# Designing a minibinder for an ATP synthase delta/epsilon domain

A lone phenylalanine is the only aromatic residue on this patch of the target. It belongs to a stretch of beta strands where hydrophobic side chains mix with charged ones, beside a short loop containing a proline. The target is a Bacteroidota protein with the N-terminal domain of the ATP synthase F1 delta/epsilon subunit.

Target sequence: MKITVLTPEKEIFRGNVTSTKLPGVDGKFQILNQHGPLVAALASGSVQIVTGEGDFSYWNAKENAIQVANEVGKQIQFNISTGFVEVLNNEISLLVQGYSSL

The starting 77-residue minibinder: DELRLDRRTAEFRRFTLAELDVDGNRVTLPGGYVITVPAGARVRAVHLFPTNDDFFYAVAEDEDGRWVAMRRYRYAR

Backbone model:
């Protein structure tokens, strides 16, 4: 299952994932492979992603650049203040504001 | 001027109330794109999120900074 994470300014993550945990407005929830269609608003809280097979790209704020890594099963966590998620065709589009890396 | 989005010209963009046409709970962006927000929402901005696929998103933000609606649109041909 592929995720793309967008802010109002840029794309900050793209890659295969096996788990995505999100702070929904009604509580935390998790997206796993072959999840059905979903549109949900997100609240302030943490996002946790577990990487899958293949390369992933991410925004490295210290280097001010997009970088590529390949680490299967890596846990990536960041905070957001608000957002939306859409799941369709085994792809996750995660639109967020107020992200801060840990 | 009318904004027409296609994949080659799409960019991350924020529209403020000066650029939006608000009619009840219907918000119209430059270019005629319409997004419907929940009744009673007070929209202050709409964000555009281009994608590398055949679509882009619009997200409406209320006066408290909460995101209250999202809609996806296909790029112009």
């Amino acid at each position: 299952m592929k995720i793309t994470v967008l802010t109002p300014e840029k794309e900050i993550f793209r890659g295969n994932v096996t788990s995505t945990k999100l702070p929904g407005v009604d509580g935390k929830f998790q997206i796993l492979n072959q999840h059905g269609p979903l549109v949900a608003a997100l609240a302030s809280g943490s996002v946790q992603i577990v990487t899958g097979e293949g390369d992933f790209s991410y925004w490295n704020a210290k280097e001010n650049a997009i970088q590529v890594a390949n680490e299967v099963g890596k846990q990536i966590q960041f905070n957001i203040s608000t957002g939306f998620v859409e799941v369709l065709n085994n792809e996750i589009s995660l639109l967020v504001q107020g992200y801060s890396s840990l | 001027d009318e904004l027409r989005l296609d994949r080659r010209t799409a960019e991350f963009r924020r529209f403020t109330l000066a650029e939006l046409d608000v009619d009840g709970n219907r918000v119209t962006l430059p270019g005629g794109y319409v997004i419907t927000v929940p009744a009673g929402a007070r929209v202050r901005a709409v964000h555009l999120f281009p994608t590398n696929d055949d679509f882009f998103y619009a997200v409406a933000e209320d006066e408290d900074g909460r995101w209250v609606a999202m809609r996806r649109y296909r790029y112009a041909r």

Every structure and outcome here comes from computation, not experiment. Each variant makes one mutation in the binder and is compared with the best design so far.

## F12W

The binder's Phe12, in a loop, rests against the target's Leu6, Pro8, Glu9 and Lys10. True or false: F12W is predicted to favor binding?

False; the prediction worsens, and Phe12 stays. Tryptophan keeps only Pro8, so the bigger ring probably fits this turn poorly. Elsewhere, the binder's Asp53 gains a salt bridge to the target's Arg14, but its His47 loses touch with Pro8.

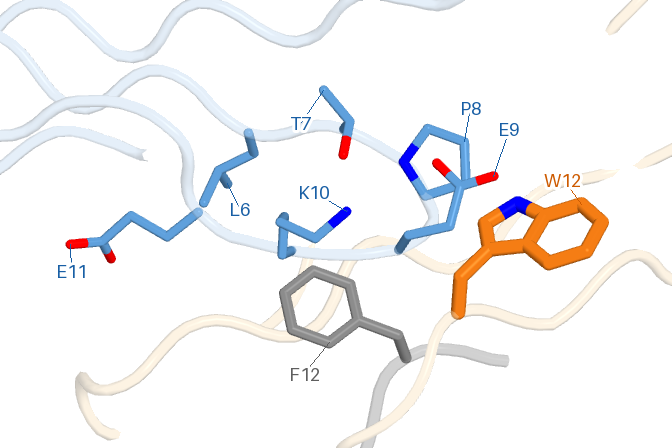
F12W beside target residues Leu6 to Glu11, with the old side chain gray, the new one orange and the target blue. Throughout, dashed lines are the polar contacts of just the one model drawn; the discussion ignores those that don't recur across predictions.

## W67F

The binder's Trp67, also in a loop, lies against the target's Pro8, Thr82, Gly83, Phe84, Leu95, Val96 and Gln97. It hydrogen bonds to Gln97 and, through the backbone, to Thr82. Does W67F help, hurt or do nothing for predicted binding?

It helps, and Phe67 is carried forward. The bond to Gln97 and the contacts with Pro8 and Leu95 drop away in this model, while the rest hold. A compact, flat ring may settle more easily over Gly83, which has no side chain.

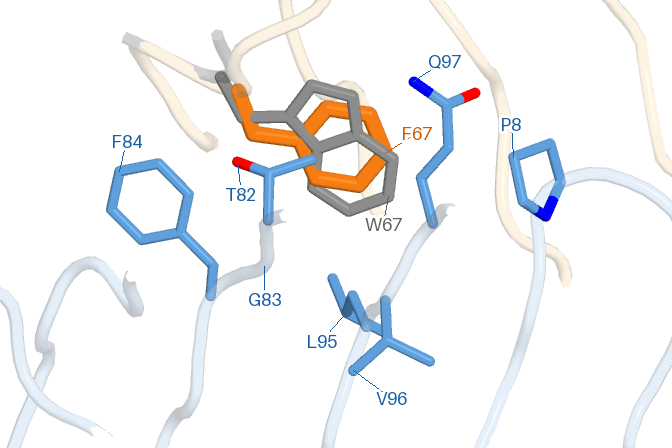
W67F with the target's Pro8, Thr82 to Phe84 and Leu95 to Gln97.

## Y57H

On a binder strand, Tyr57 touches the target's Leu95 and hydrogen bonds to its Glu86 and Ser93. Suppose we swap in histidine: is that a predicted upgrade?

Yes, and His57 joins the best design so far. It keeps Leu95 and the bond to Glu86 but lets go of Ser93. The shorter ring may let its neighbors approach: the binder's Thr51 now makes a backbone hydrogen bond to Arg14, Asn52 bonds to Glu91, and Val59 meets Leu95. The binder's Asp53 also no longer sits near the like-charged Glu91.

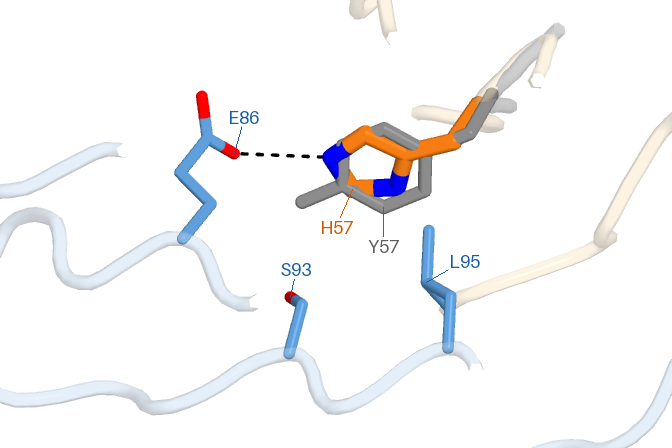
Y57H with the target's Glu86, Ser93 and Leu95.

## A18D

The binder's Ala18 sits in a loop and has no lasting contact with the target. Is A18D expected to weaken binding?

No, binding looks unaffected in the model. Aspartate finds no partner on the target either, so we keep Ala18.

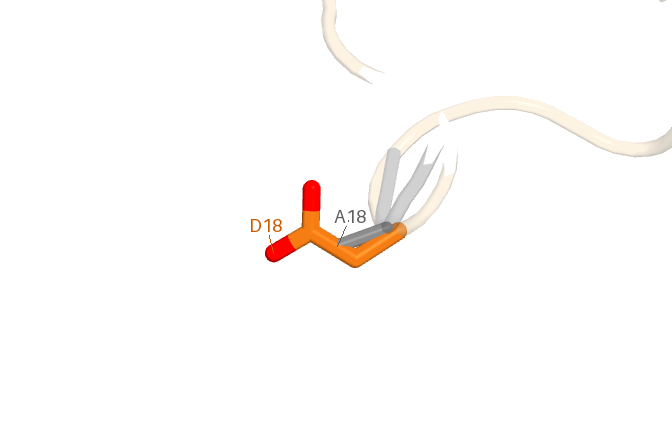
A18D, with no target residue near enough to draw.

## T9D

Thr9 is another binder loop residue that stays clear of the target. Is it true that T9D improves predicted binding?

No, the prediction is about the same, and Thr9 remains. The added negative charge is probably too far from the interface to matter.

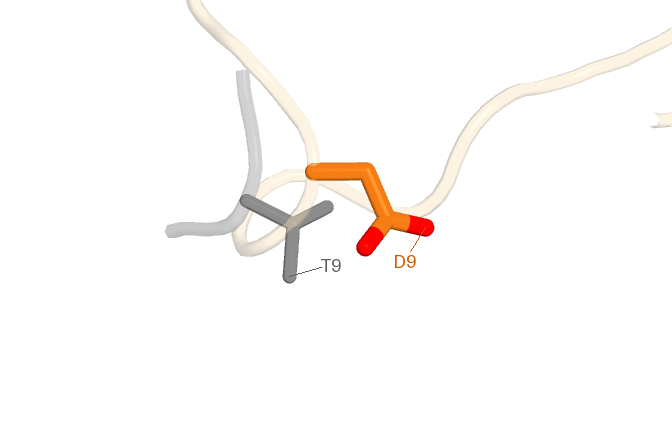
T9D, with no target residue close by.

## F12L

Back to the binder's Phe12 and its contacts with the target's Leu6, Pro8, Glu9 and Lys10. How does the model rate leucine here: helpful, harmful or neutral?

Harmful, so Phe12 stays. Leucine makes no consistent contact with the target. It is hydrophobic too, which suggests that shape matters against this turn.

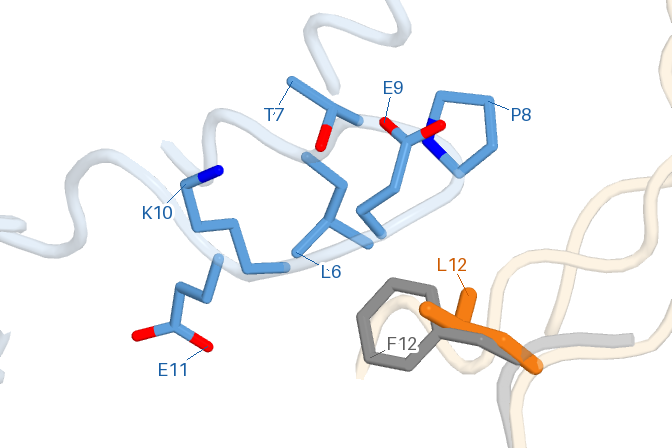
F12L beside target residues Leu6 to Glu11.

## R71M

The binder's Arg71 lies on a strand between two interface residues, without engaging the target itself. Would R71M be an upgrade for predicted binding?

More of a wash, and Arg71 is kept. Methionine makes no contact either. Side chains alternate sides along a strand, so this one likely points away.

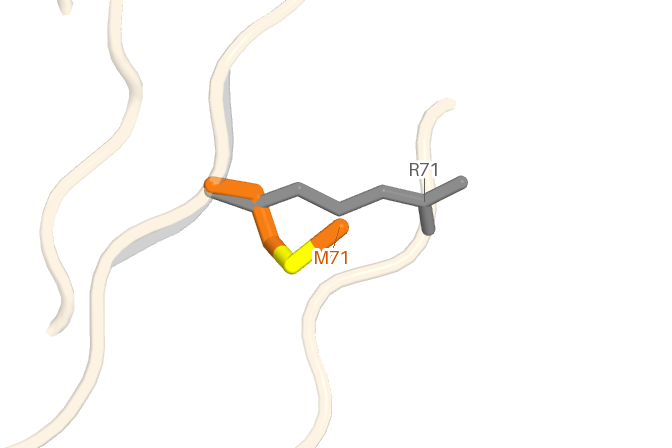
R71M, with no target residue in range to draw.

## R66D

In a binder loop, Arg66 just grazes the target's Thr82. Does reversing its charge with R66D weaken modelled binding?

No, it looks unchanged, and Arg66 stays. Aspartate grazes Thr82 as well, and such a light touch on an uncharged residue probably makes either charge acceptable.

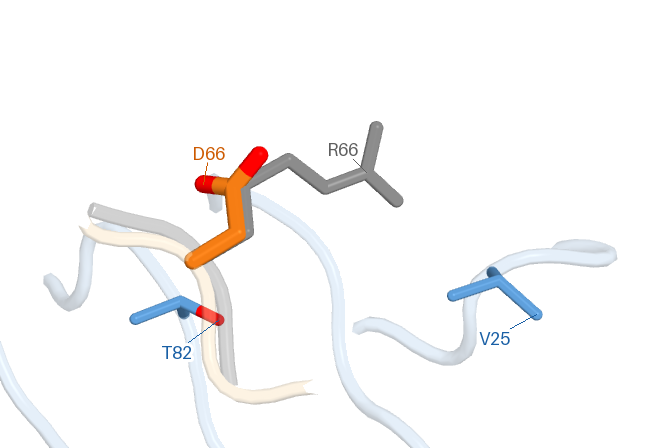
R66D near the target's Val25 and Thr82.

## R72G

From a binder strand, Arg72 forms a salt bridge with the target's Glu86. True or false: the model favors R72G?

False; predicted binding drops, and we keep Arg72. Glycine has no side chain to reach Glu86, and the binder's His57 leaning closer on that glutamate does not make up for it. The lost charge pair is the likely cause, though glycine may also loosen the strand.

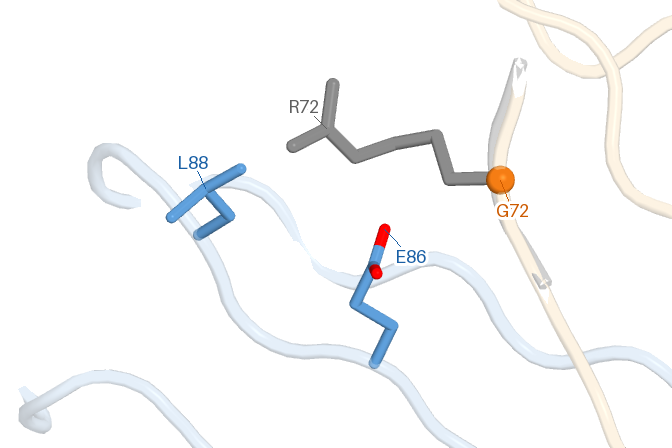
R72G with the target's Glu86 and Leu88.

## F67I

In the best design so far, the binder's Phe67 covers the target's Thr82 to Phe84 and Leu95 to Gln97. Is F67I predicted to help, hurt or make no difference?

It hurts badly, so Phe67 stays. The model can no longer place the binder with confidence, leaving no new contacts to trust. Both tryptophan and phenylalanine dock here, which suggests this surface needs a flat aromatic face that branched isoleucine cannot supply.

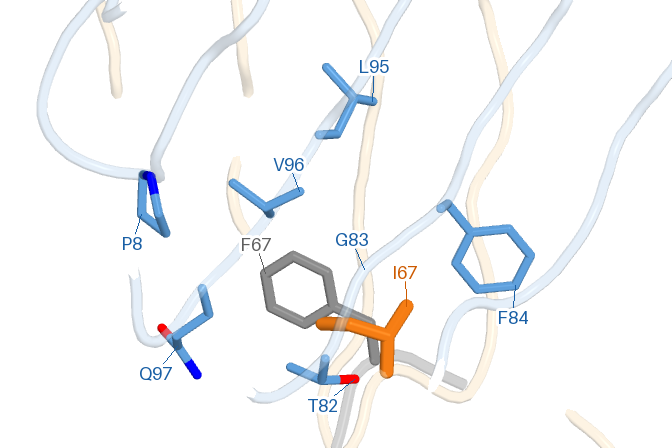
F67I laid onto the earlier design's pose, with the target's Pro8, Thr82 to Phe84 and Leu95 to Gln97.

## F12I

Suppose isoleucine replaces the binder's Phe12, against the target's Leu6, Pro8, Glu9 and Lys10. Does the model see an upgrade?

No, it is roughly a tie, and Phe12 is retained. Isoleucine holds on to Pro8 and Lys10, while the binder's Phe67 picks up Pro8 and its Thr51 meets Ser93. A ring is apparently not essential here. Keeping hold of the turn may be what counts, since tryptophan and leucine both lose Lys10.

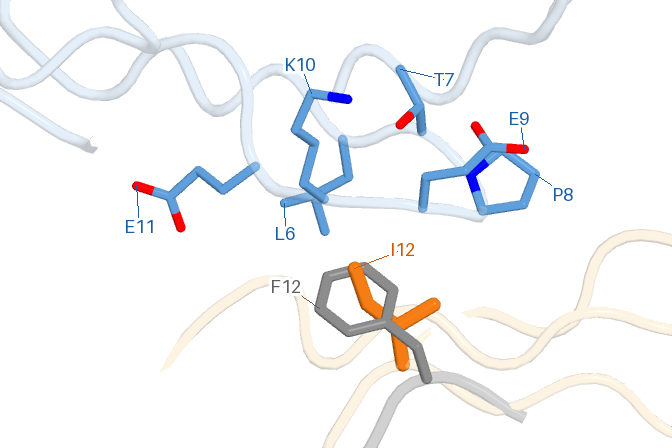
F12I beside target residues Leu6 to Glu11.

## E61Y

The binder's Glu61, on a strand, hydrogen bonds to the target's Gln97. Does E61Y weaken predicted binding?

Yes, severely, and Glu61 stays. No reliable docked arrangement emerges. One plausible reading is that the bulky ring crowds the space around Gln97, where the binder's Phe67 also sits.

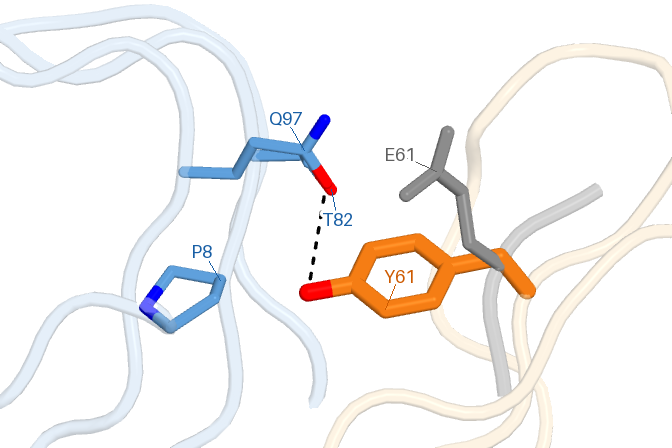
E61Y with the target's Pro8, Thr82 and Gln97.

## M70P

The binder's Met70 reaches from a strand to the target's Val39, Phe84, Glu86 and Leu95. True or false: M70P should favor binding in the model?

False; the prediction is far worse, with no dependable placement of the binder, and Met70 is kept. Proline lacks both methionine's reach and the backbone NH used in strand pairing. Lost packing, a distorted strand or both could be responsible.

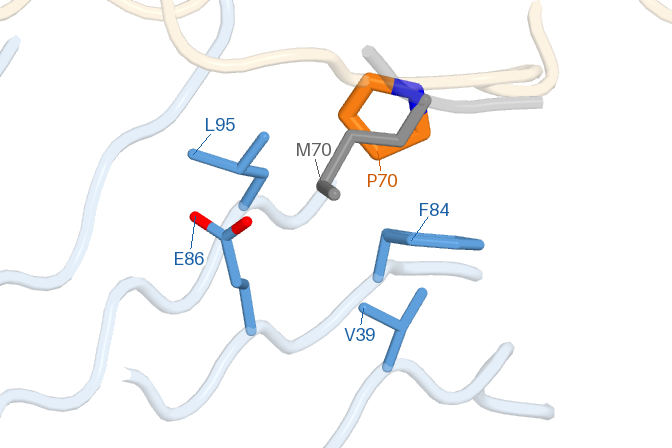
M70P with the target's Val39, Phe84, Glu86 and Leu95.

## E61D

This mutation shortens the binder's Glu61, the hydrogen-bond partner of the target's Gln97, by one carbon. Helpful, harmful or neutral for predicted binding?

Neutral, so Glu61 remains. Aspartate only brushes Gln97, suggesting that the hydrogen bond is dispensable. That points to tyrosine's bulk or lack of charge as its problem here.

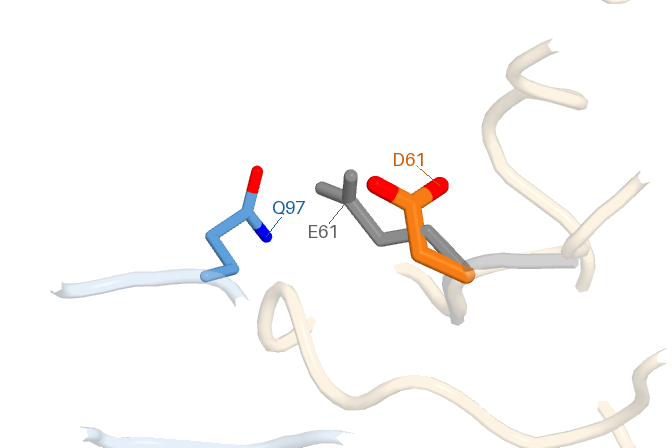
E61D with the target's Gln97.

## T51A

The binder's Thr51, in a loop, makes a backbone hydrogen bond to the target's Arg14. If we trim it to alanine, is that a predicted upgrade?

No, a downgrade, and Thr51 stays. The backbone bond survives, but the binder's Val59 loses the target's Leu95. Threonine may help shape the loop, though the contacts do not clearly explain the drop.

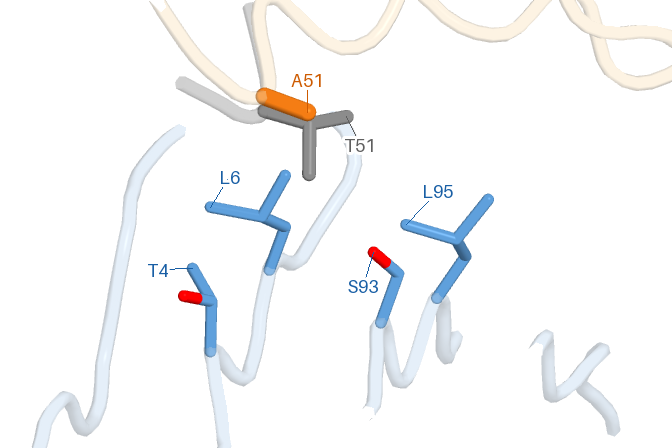
T51A with the target's Thr4, Leu6, Ser93 and Leu95.

## N52H

In the same binder loop, Asn52 hydrogen bonds to the target's Glu91. Is N52H expected to weaken binding?

Yes, and we keep Asn52. Histidine hardly reaches Glu91, and both the Thr51 bond to the target's Arg14 and the Val59 contact with its Leu95 disappear. The binder's Thr51 gains Leu6 and its His57 leans on Glu86, so the larger ring seems to shift the loop.

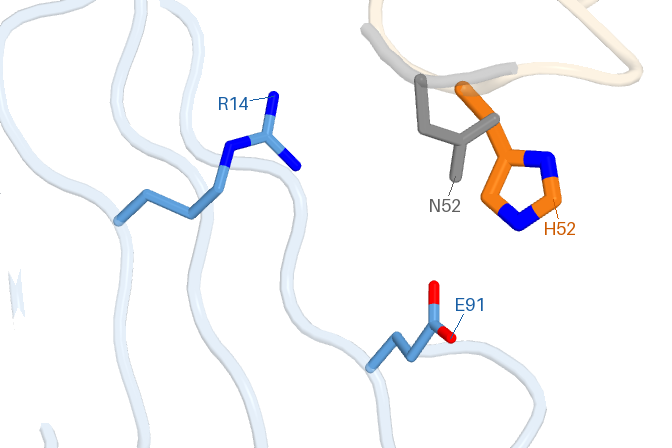
N52H with the target's Arg14 and Glu91.

## The best design overall

The best design carries W67F and Y57H. Its predicted binding is far better than the starting design's, and its interface is modelled with confidence.

Final sequence: DELRLDRRTAEFRRFTLAELDVDGNRVTLPGGYVITVPAGARVRAVHLFPTNDDFFHAVAEDEDGRFVAMRRYRYAR

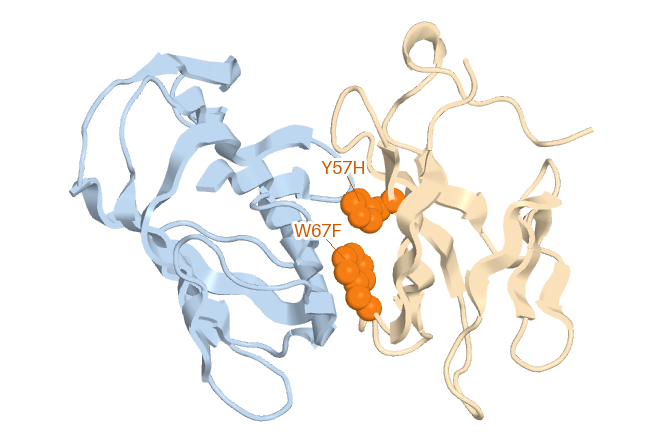
The final complex, with the target pale blue, the binder pale orange and the side chains that differ from the start as orange spheres.

## What this target wants

The predictions favor a hydrophobic center over the target's Phe84 and Leu95. Binder position 67 wants an aromatic ring, with phenylalanine ahead of tryptophan, and Met70 lies alongside. At the target's Pro8 turn, position 12 takes phenylalanine or isoleucine. The binder's His47 and Phe49 also touch Pro8, and its Val59 meets Leu95, though none of these was varied.

Around that center, the model prefers well-matched polar partners: His57 and Arg72 for the target's Glu86, Asn52 for its Glu91, and threonine at 51, by Arg14. Position 61 accepts either acidic residue beside the target's Gln97.

The predictions argue most strongly against isoleucine at 67, tyrosine at 61 and proline at 70. They also disfavor tryptophan or leucine at 12, alanine at 51, histidine at 52 and glycine at 72. The mutations tried at binder positions 9, 18, 66 and 71, on or beyond the rim of the interface, leave predicted binding about where it was.